The target was a type 1 fimbrial protein from Enterobacterales, a relative of the subunits that build hair-like fibres on bacteria. Its binding site was a short helix and the loops on either side, and the binder was a nanobody.

Target sequence: MKRLFYYLALTMLMPSAFAIENNVQISGQLVAEPCTLSTDSSAITLDFGNLVSKYFYQTSRTPGEPFAIVLTECDTSLGNSATVTFKGTESVALPGLLVPDDGDTHGIAFGIETDEGSPQPLALNQPSPVFALANGTNTLALRGYVQAEPDAIAAQSLTAGPFIATATFQIDYP

Starting nanobody: QVQLQESGGGLVQAGGSLRLSCAASGSLSSDYYGGWYRQAPGKQREFVAISDEDGSMDAGSVKGRFTISRDNAKNTVYLQMNSLEPEDTAVYYCNVDIGDDEYWGQGTQVTVSA

In silico complex, binder last:
Amino acid sequence: MKRLFYYLALTMLMPSAFAIENNVQISGQLVAEPCTLSTDSSAITLDFGNLVSKYFYQTSRTPGEPFAIVLTECDTSLGNSATVTFKGTESVALPGLLVPDDGDTHGIAFGIETDEGSPQPLALNQPSPVFALANGTNTLALRGYVQAEPDAIAAQSLTAGPFIATATFQIDYP
Amino acid sequence: QVQLQESGGGLVQAGGSLRLSCAASGSLSSDYYGGWYRQAPGKQREFVAISDEDGSMDAGSVKGRFTISRDNAKNTVYLQMNSLEPEDTAVYYCNVDIGDDEYWGQGTQVTVSA
């Protein structure tokens, strides 16, 4: 059964047709000043496009969608390492993954991982591994993904979106 | 009853492209899942791509090389395959799912030579 009954009440101000928007909106803050957070990294949107519910019965999760946190003007005399902690409400069924803003009613959650050949998951509300800082610009390359809950896959009970979630991040210099 | 007719398979050199088509006979609403699966010799059938009326998604193993699309006026689902590799050699099956009923094509052979 395909769902085309998307809520449109919240955006009926626009004449354009709306697709389902499946976004993770990420904002961040710096706790101390060895570095400056780039303007583009202060508010990041991951757009997963229109998700097809039956897809998850085949593959359980989406591929990783790349994004980056860019620290500029780093001065390693003030600190030479950093961690990132992504903060948000965790899914009960998928610990460490971010639940949609409207709750855990759709059978999915959002994950974050490193952008590398063997990706390492970054659990919500836990500090990342330490990364070394160099003077100047440092880029933390990451990926976001959508994952279906095992019980929702087994029951084929995923419900249509939109799937919107909000997380923040905090950079610490240990 | 829905019958699926696949076309576009064949032999292609590595790096080449093919476009598979899957035409459905009979009347379909636009509210269906169209999909492609493949089975290589000695392997289990694997998912390649799926679409509904509004969106499409592909398997990670083919990400960025294969694109599923559809033409609802013709009740046809397509698979555009680019940058083909020998590992893509398989029989490709079309699938249409209208909820309580699911239909499969007979399969079309794609062979990618080095």
């Amino acid at each position: 059964m395909k769902r085309l009954f998307y809520y449109l009440a919240l955006t009926m101000l626009m004449p354009s047709a709306f697709a389902i928007e499946n976004n993770v909106q990420i904002s961040g803050q710096l706790v101390a000043e060895p570095c400056t957070l780039s303007t583009d990294s202060s508010a990041i949107t991951l757009d997963f496009g229109n998700l097809v519910s039956k897809y998850f019965y085949q593959t359980s999760r989406t591929p990783g969608e790349p994004f980056a946190i860019v620290l500029t003007e780093c001065d390693t005399s003030l600190g030479n390492s950093a961690t990132v902690t992504f903060k948000g409400t965790e899914s009960v069924a998928l610990p460490g993954l971010l639940v949609p803003d409207d709750g855990d009613t759709h059978g999915i959650a959002f994950g974050i991982e490193t952008d590398e050949g063997s990706p390492q998951p970054l659990a919500l509300n836990q500090p990342s591994p330490v990364f070394a800082l160099a003077n100047g610009t440092n880029t933390l390359a990451l990926r976001g993904y959508v994952q279906a809950e095992p019980d929702a896959i087994a029951a084929q009970s995923l419900t249509a979106g939109p799937f919107i979630a909000t997380a923040t991040f905090q950079i610490d210099y240990p | 009853q829905v019958q699926l007719q696949e076309s576009g398979g064949g032999l292609v050199q590595a790096g080449g492209s093919l476009r598979l088509s899957c035409a459905a006979s009979g009347s379909l609403s636009s509210d269906y899942y169209g999909g492609w699966y493949r089975q290589a010799p000695g392997k289990q059938r694997e998912f390649v791509a799926i679409s509904d009326e509004d969106g499409s998604m592909d398997a990670g193993s083919v990400k960025g090389r294969f694109t599923i699309s559809r033409d609802n006026a013709k009740n046809t689902v397509y698979l555009q395959m680019n940058s083909l590799e020998p590992e893509d050699t398989a029989v490709y099956y079309c699938n249409v799912d209208i909820g309580d009923d699911e239909y499969w094509g007979q399969g079309t052979q794609v062979t990618v030579s080095a």

Residues are numbered sequentially along each chain, not by an antibody scheme. Every structure here was computed, and every effect on binding came from calculation rather than experiment.

The target's helix presented K54, Y55, Q58 and T59, with N50, L51 and V52 before it and P63 and E65 beyond. At the start, the binder's Y33 in CDR1 and I50, D52 and M57 in CDR2 gathered around target V52. Its CDR3 acids, D97 and E102, paired with target K54, while its framework residues Y37, F47 and K63 met the far end of the helix and the next loop. Each mutant carried two swaps and was compared with the current lead, initially this design.

With M57I and E102R, the binder was predicted to grip the target far worse. M57 had rested against the target's L51, V52 and Y55, and E102 had formed a salt bridge with its K54. Isoleucine is shorter and branched, while arginine put a positive charge where a lysine had been welcomed. Either could have been costly, and no reliable bound arrangement emerged.

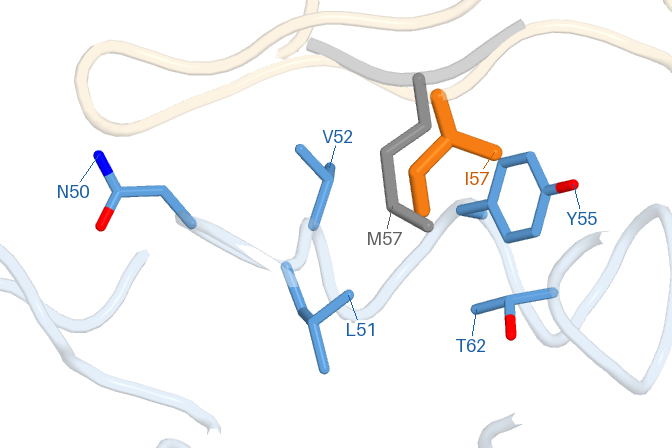
M57I overlaid on the earlier pose near target L51, V52 and Y55, with the old side chain gray, the new one orange and target residues blue. Only one of the repeated predictions is pictured each time, with dashes for its possible hydrogen bonds; the text follows the consensus of the predictions, so the two can differ.

For the D52N and M57Y mutant, the predicted strength of binding shrank sharply. The binder's D52 had leaned on target V52, and asparagine kept its shape but removed its charge. Tyrosine replaced the flexible methionine with a broad, rigid ring that may not have fitted between the target's L51, V52 and Y55. The mutant could not be placed with confidence.

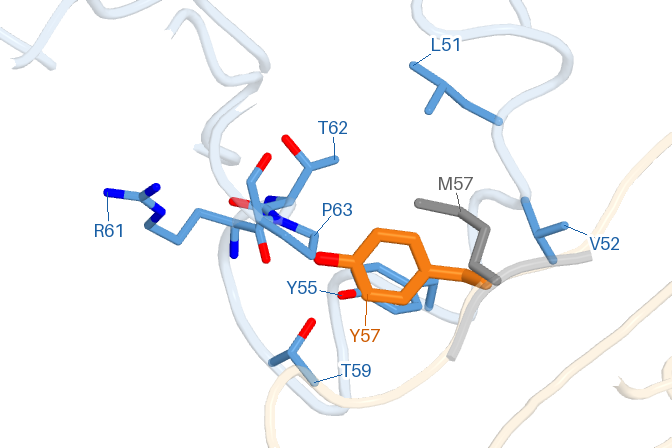
M57Y overlaid on the earlier pose, beside target L51, V52 and Y55.

The computed verdict on D31I with I50V was that it was probably a much worse binder. D31, in CDR1, had made no lasting contact, whereas I50 had touched the target's V52, K54 and Y55. Valine is one carbon shorter and might have loosened that fit, although the uncertain model could not rule out harm from the new hydrophobic residue at 31.

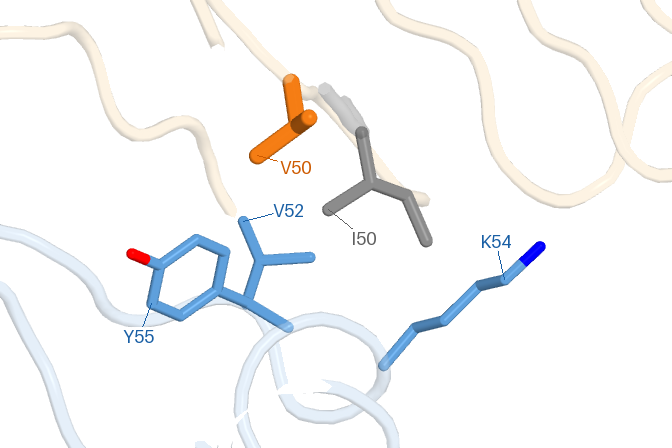
I50V beside target V52, K54 and Y55.

One would expect the Y33W and S51T mutant to bind far more weakly than the current lead. The binder's Y33 had lain against target V52 and K54, while S51 in CDR2 had only grazed V52. Both swaps added bulk, and tryptophan also gave up the tyrosine hydroxyl. Crowding was a plausible cause, but the complex was too uncertain to show it.

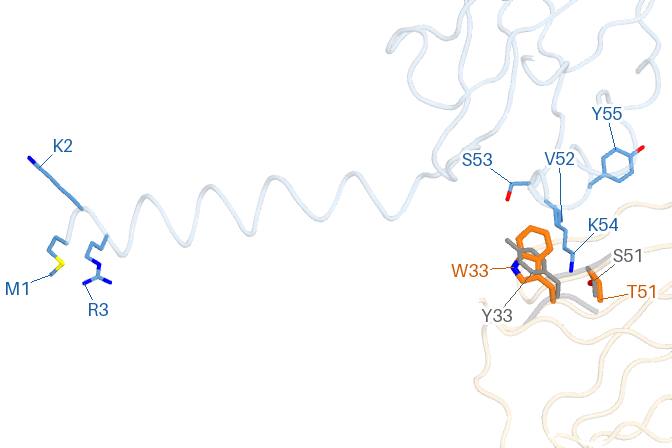
Y33W and S51T near target V52, S53 and K54.

With M57Y and D58Y, the modelled grip was far worse. M57 had supplied nonpolar contact with the target's L51, V52 and Y55, and its CDR2 neighbour D58 had made a backbone hydrogen bond to Y55. Two adjacent rings may have been too much for this stretch, which no longer docked convincingly. M57Y had now fared badly with two different partners.

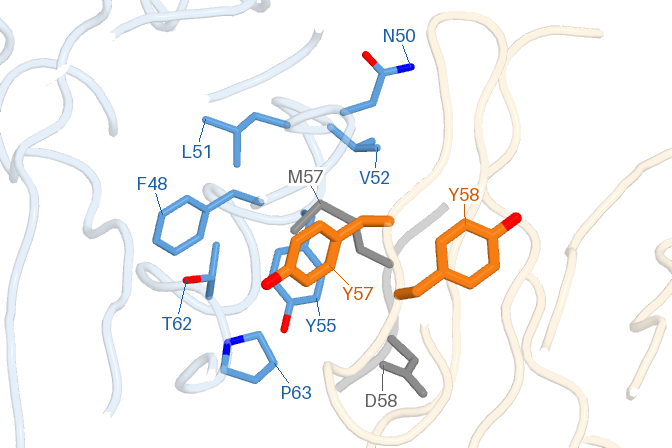
M57Y and D58Y near target L51, V52, Y55 and P63.

For Y33S with M57V, predicted binding fell steeply. Serine removed the ring that had covered target V52 and K54, and valine shortened the side chain that had reached L51, V52 and Y55. Less nonpolar surface was presumably available on both sides of V52, and no dependable binding position was found.

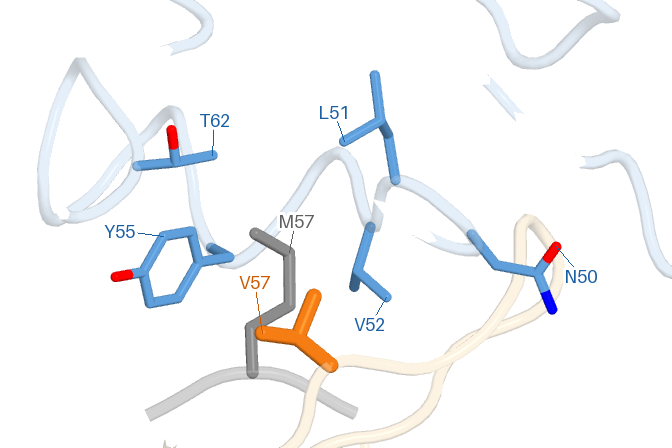
M57V beside target L51, V52 and Y55.

I50M with E53S was marked by the calculation as probably a far worse binder. E53, in CDR2, had had no persistent partner on the target. Methionine kept position 50 hydrophobic but lacked the branched shape that had sat against target V52, K54 and Y55. The placement became unreliable, as with I50V, hinting that this spot needed more than a greasy side chain.

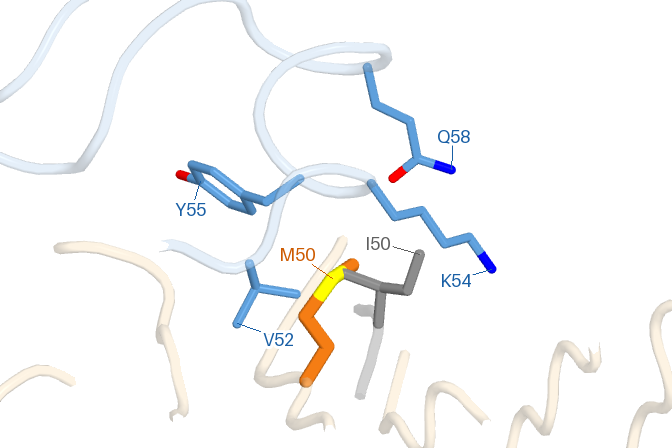
I50M among target V52, K54, Y55 and Q58.

The S56A and M57S mutant would be expected to bind much more weakly than the current lead. The binder's S56, in CDR2, had only brushed target N50 and V52, so alanine had little to disturb. A small, polar serine at 57 could hardly replace methionine against L51, V52 and Y55, making it the likelier reason that no trustworthy complex formed.

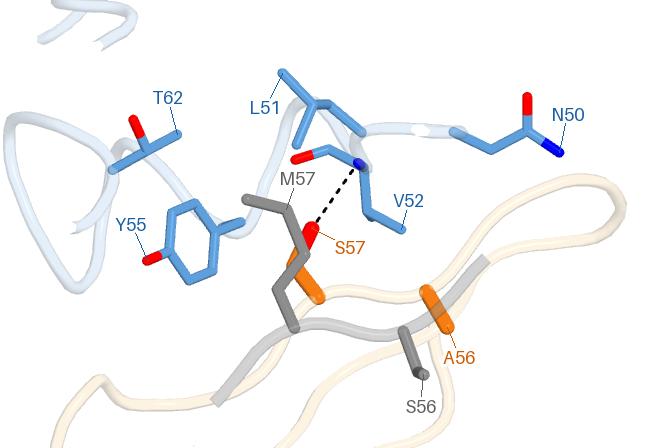
M57S and S56A near target N50, L51, V52 and Y55.

With D52L and M57L, the binder was again predicted to hold the target far worse. Leucine might seem a natural partner for target V52, which both original residues had touched, yet the orientation of the binder was left in doubt. Perhaps position 57 needed methionine's unbranched reach, or the aspartate at 52 helped shape CDR2.

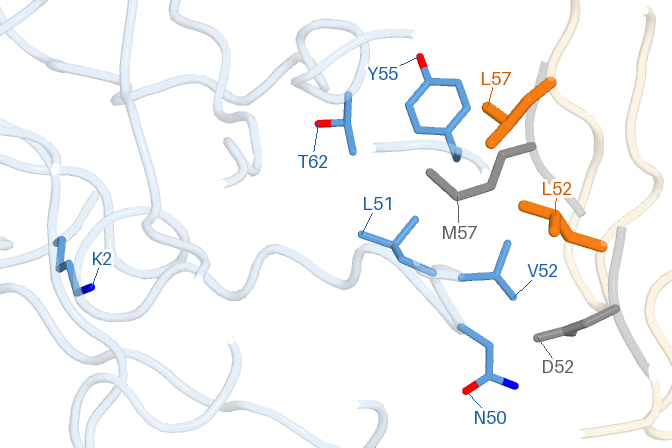
M57L and D52L overlaid on the earlier pose, around target L51, V52 and Y55.

For S56A with D58Y, the predicted strength of binding grew, and this mutant became the current lead. A56 skimmed target N50 and V52 as serine had. Y58 lost the backbone hydrogen bond to target Y55 and only lightly touched Y55 and P63. The binder's M57 gained contact with target F56, but its F47 lost Q58 and T59, and its K63 lost P63. These contacts did not readily explain the gain. Both swaps had earlier fared badly alongside changes at 57, which now pointed to the loss of M57 in those mutants.

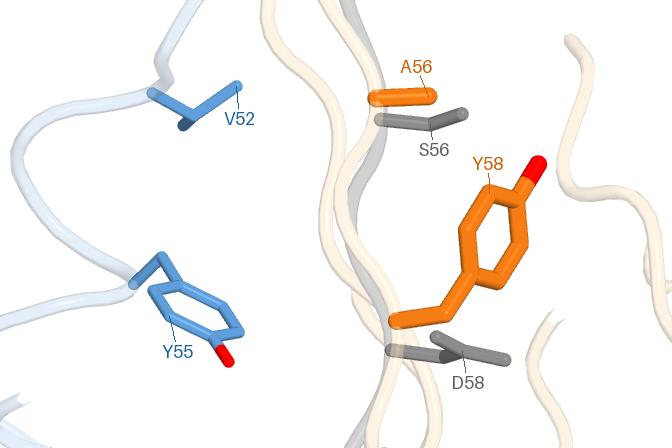
D58Y and S56A near target V52 and Y55.

The prediction for D52F with E102D read as probably a much worse binder. Phenylalanine put a large ring where the binder's small aspartate had met target V52. E102D kept the negative charge but shortened its reach, which may have strained the salt bridge to target K54. With no credible model of the complex, the two effects could not be separated.

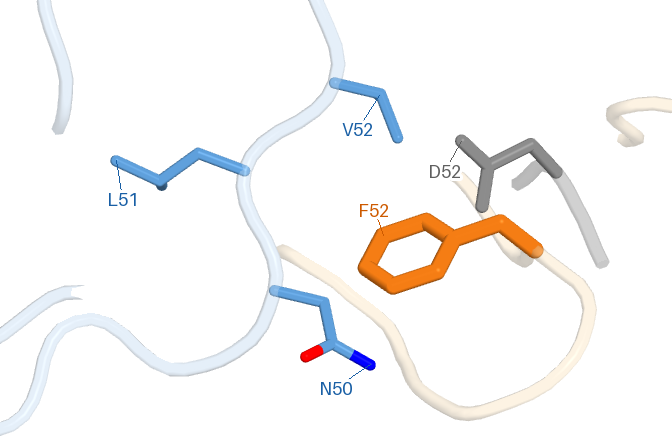
D52F near target N50, L51 and V52.

One would expect Y33F with G55H to bind far less tightly than the current lead. Phenylalanine kept the ring that had rested on target V52 and K54, dropping only the hydroxyl. The binder's G55, in CDR2, had scarcely met target N50 and V52, but glycine allows turns that other residues resist. Either change might have accounted for the unsettled docking.

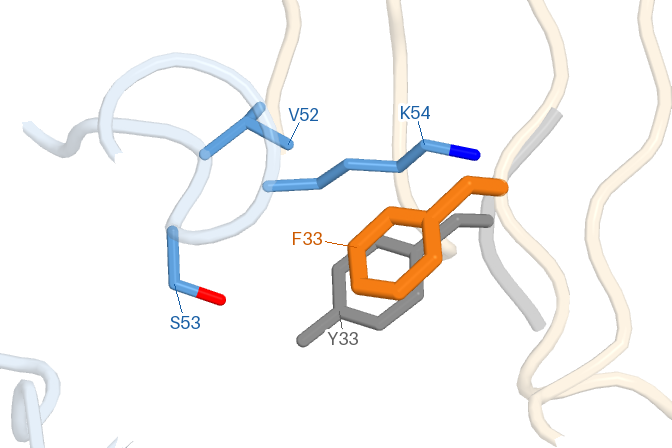
Y33F beside target V52, S53 and K54.

With Y33L and D52S, the computed grip was far poorer. Leucine took away the flat aromatic face against target V52 and K54, and serine trimmed and neutralised a second neighbour of V52. The binder found no convincing seat. Every replacement of D52 so far had removed its charge, though the residue had shown no salt bridge to the target.

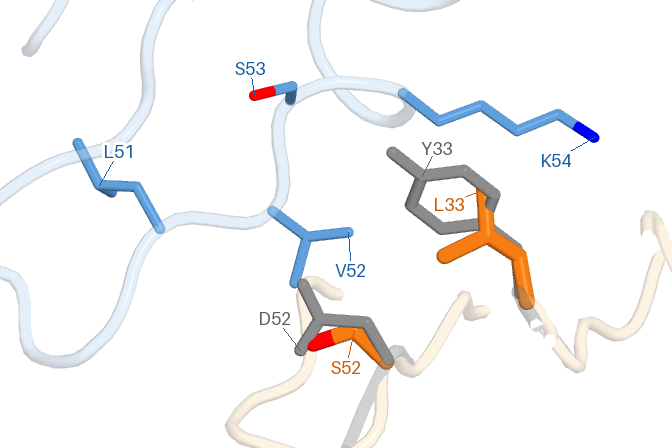
Y33L and D52S overlaid on the earlier pose, near target V52, S53 and K54.

For Y33F with I50E, predicted binding dropped heavily. Glutamate might in principle have paired with target K54, but it took the place of an isoleucine that had also covered V52 and Y55, where burying a charge would probably be expensive. The binder's Y33 again lost its hydroxyl, and the modelled interface was not reliable.

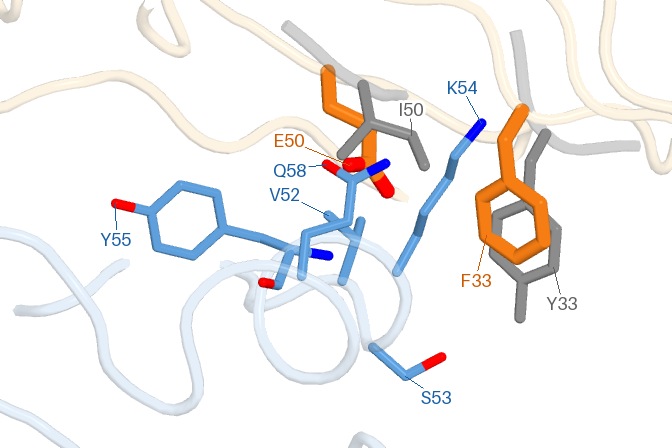
I50E and Y33F near target V52, K54 and Y55.

D52M with D97Q came out of the calculation as probably a far worse binder. The binder's D97 had both lain against target K54 and formed a salt bridge with it, which neutral glutamine cannot do. Methionine meanwhile put a longer, uncharged chain next to target V52. Two acids were gone at once, and the bound position became uncertain.

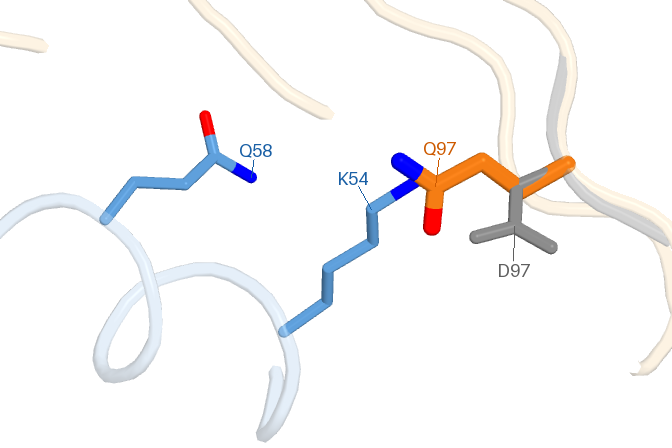
D97Q overlaid on the earlier pose, near target K54 and Q58.

The A56R and Y58V mutant would be expected to bind more tightly than the current lead, and it took over that role. R56 still only grazed target N50 and V52, while V58 restored the backbone hydrogen bond to target Y55. The binder's F47 regained Q58, its K63 regained P63, and its D54 came to rest on N50. Valine favours an extended backbone and may have helped this stretch settle, although neither swap was tested alone.

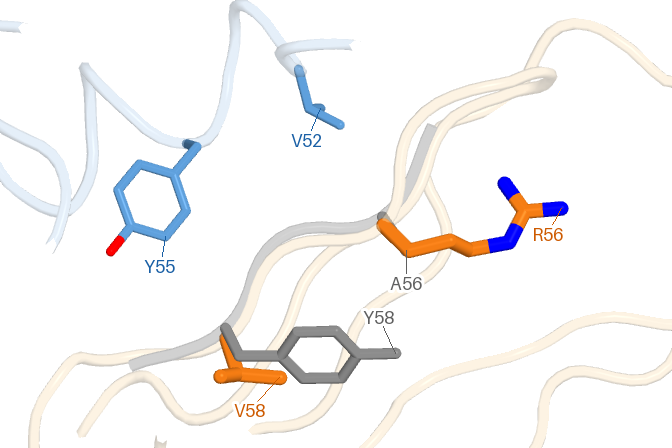
Y58V and A56R near target V52 and Y55.

With Y33I and G55N, the binder was predicted to grip far worse. Isoleucine offered a branched chain in place of the ring against target V52 and K54, and asparagine replaced the flexible glycine at the edge of N50 and V52. No secure placement resulted, as with every other mutant that had given up Y33.

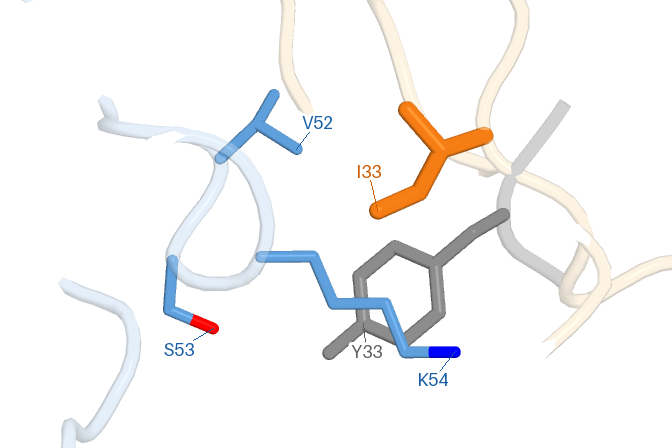
Y33I beside target V52, S53 and K54.

For R56F with A59I, the predicted strength of binding rose, and both swaps were kept. F56 remained at the fringe of target N50 and V52. In CDR2, A59 had lightly touched target Y55 and P63, and the larger I59 also brushed T59. The binder's F47 regained contact with T59, while its Y37 stopped resting on Q58. A snugger nonpolar fit near the end of the helix may have helped, but the contact changes were small.

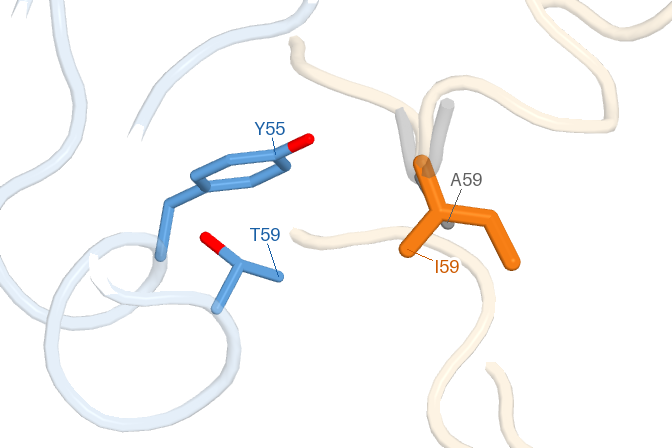
A59I near target Y55 and T59.

This design was the best overall. It differed from the start by S56F, D58V and A59I, had a confidently modelled interface, and was predicted to bind far better.

Final nanobody: QVQLQESGGGLVQAGGSLRLSCAASGSLSSDYYGGWYRQAPGKQREFVAISDEDGFMVIGSVKGRFTISRDNAKNTVYLQMNSLEPEDTAVYYCNVDIGDDEYWGQGTQVTVSA

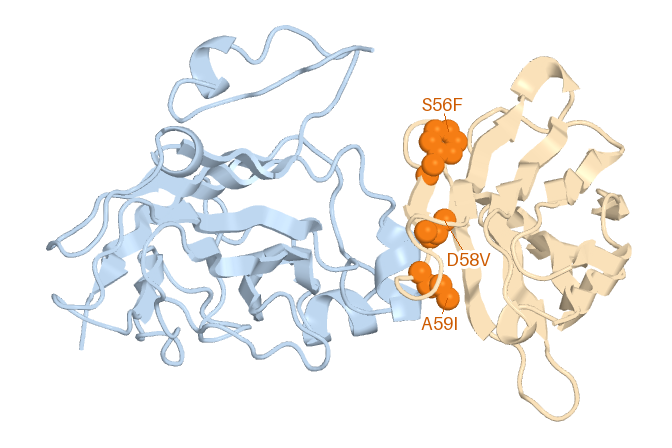
The whole final complex, with the target pale blue, the binder pale orange and the side chains that differ from the start as orange spheres.

The predictions favored a binder that covered the target's L51, V52 and Y55 with closely fitted side chains: tyrosine at 33, isoleucine at 50, aspartate at 52 and methionine at 57. They also favored keeping the acids D97 and E102 against target K54. Around this core, the binder's F47 lay along target Y55, Q58 and T59, its D54 and V58 made backbone hydrogen bonds to N50 and Y55, and its K63 rested on P63 and paired with E65.

The room for change lay at binder positions 56, 58 and 59. Position 56 accepted small, charged and aromatic residues, and the best design carried branched hydrophobic ones at 58 and 59. The predictions argued against replacing the core residues, even with close relatives, against altering the acids facing K54, and against giving up the binder's G55. Because swaps always came in pairs, those warnings were firmest where different partners gave the same result, above all at binder positions 33, 52 and 57.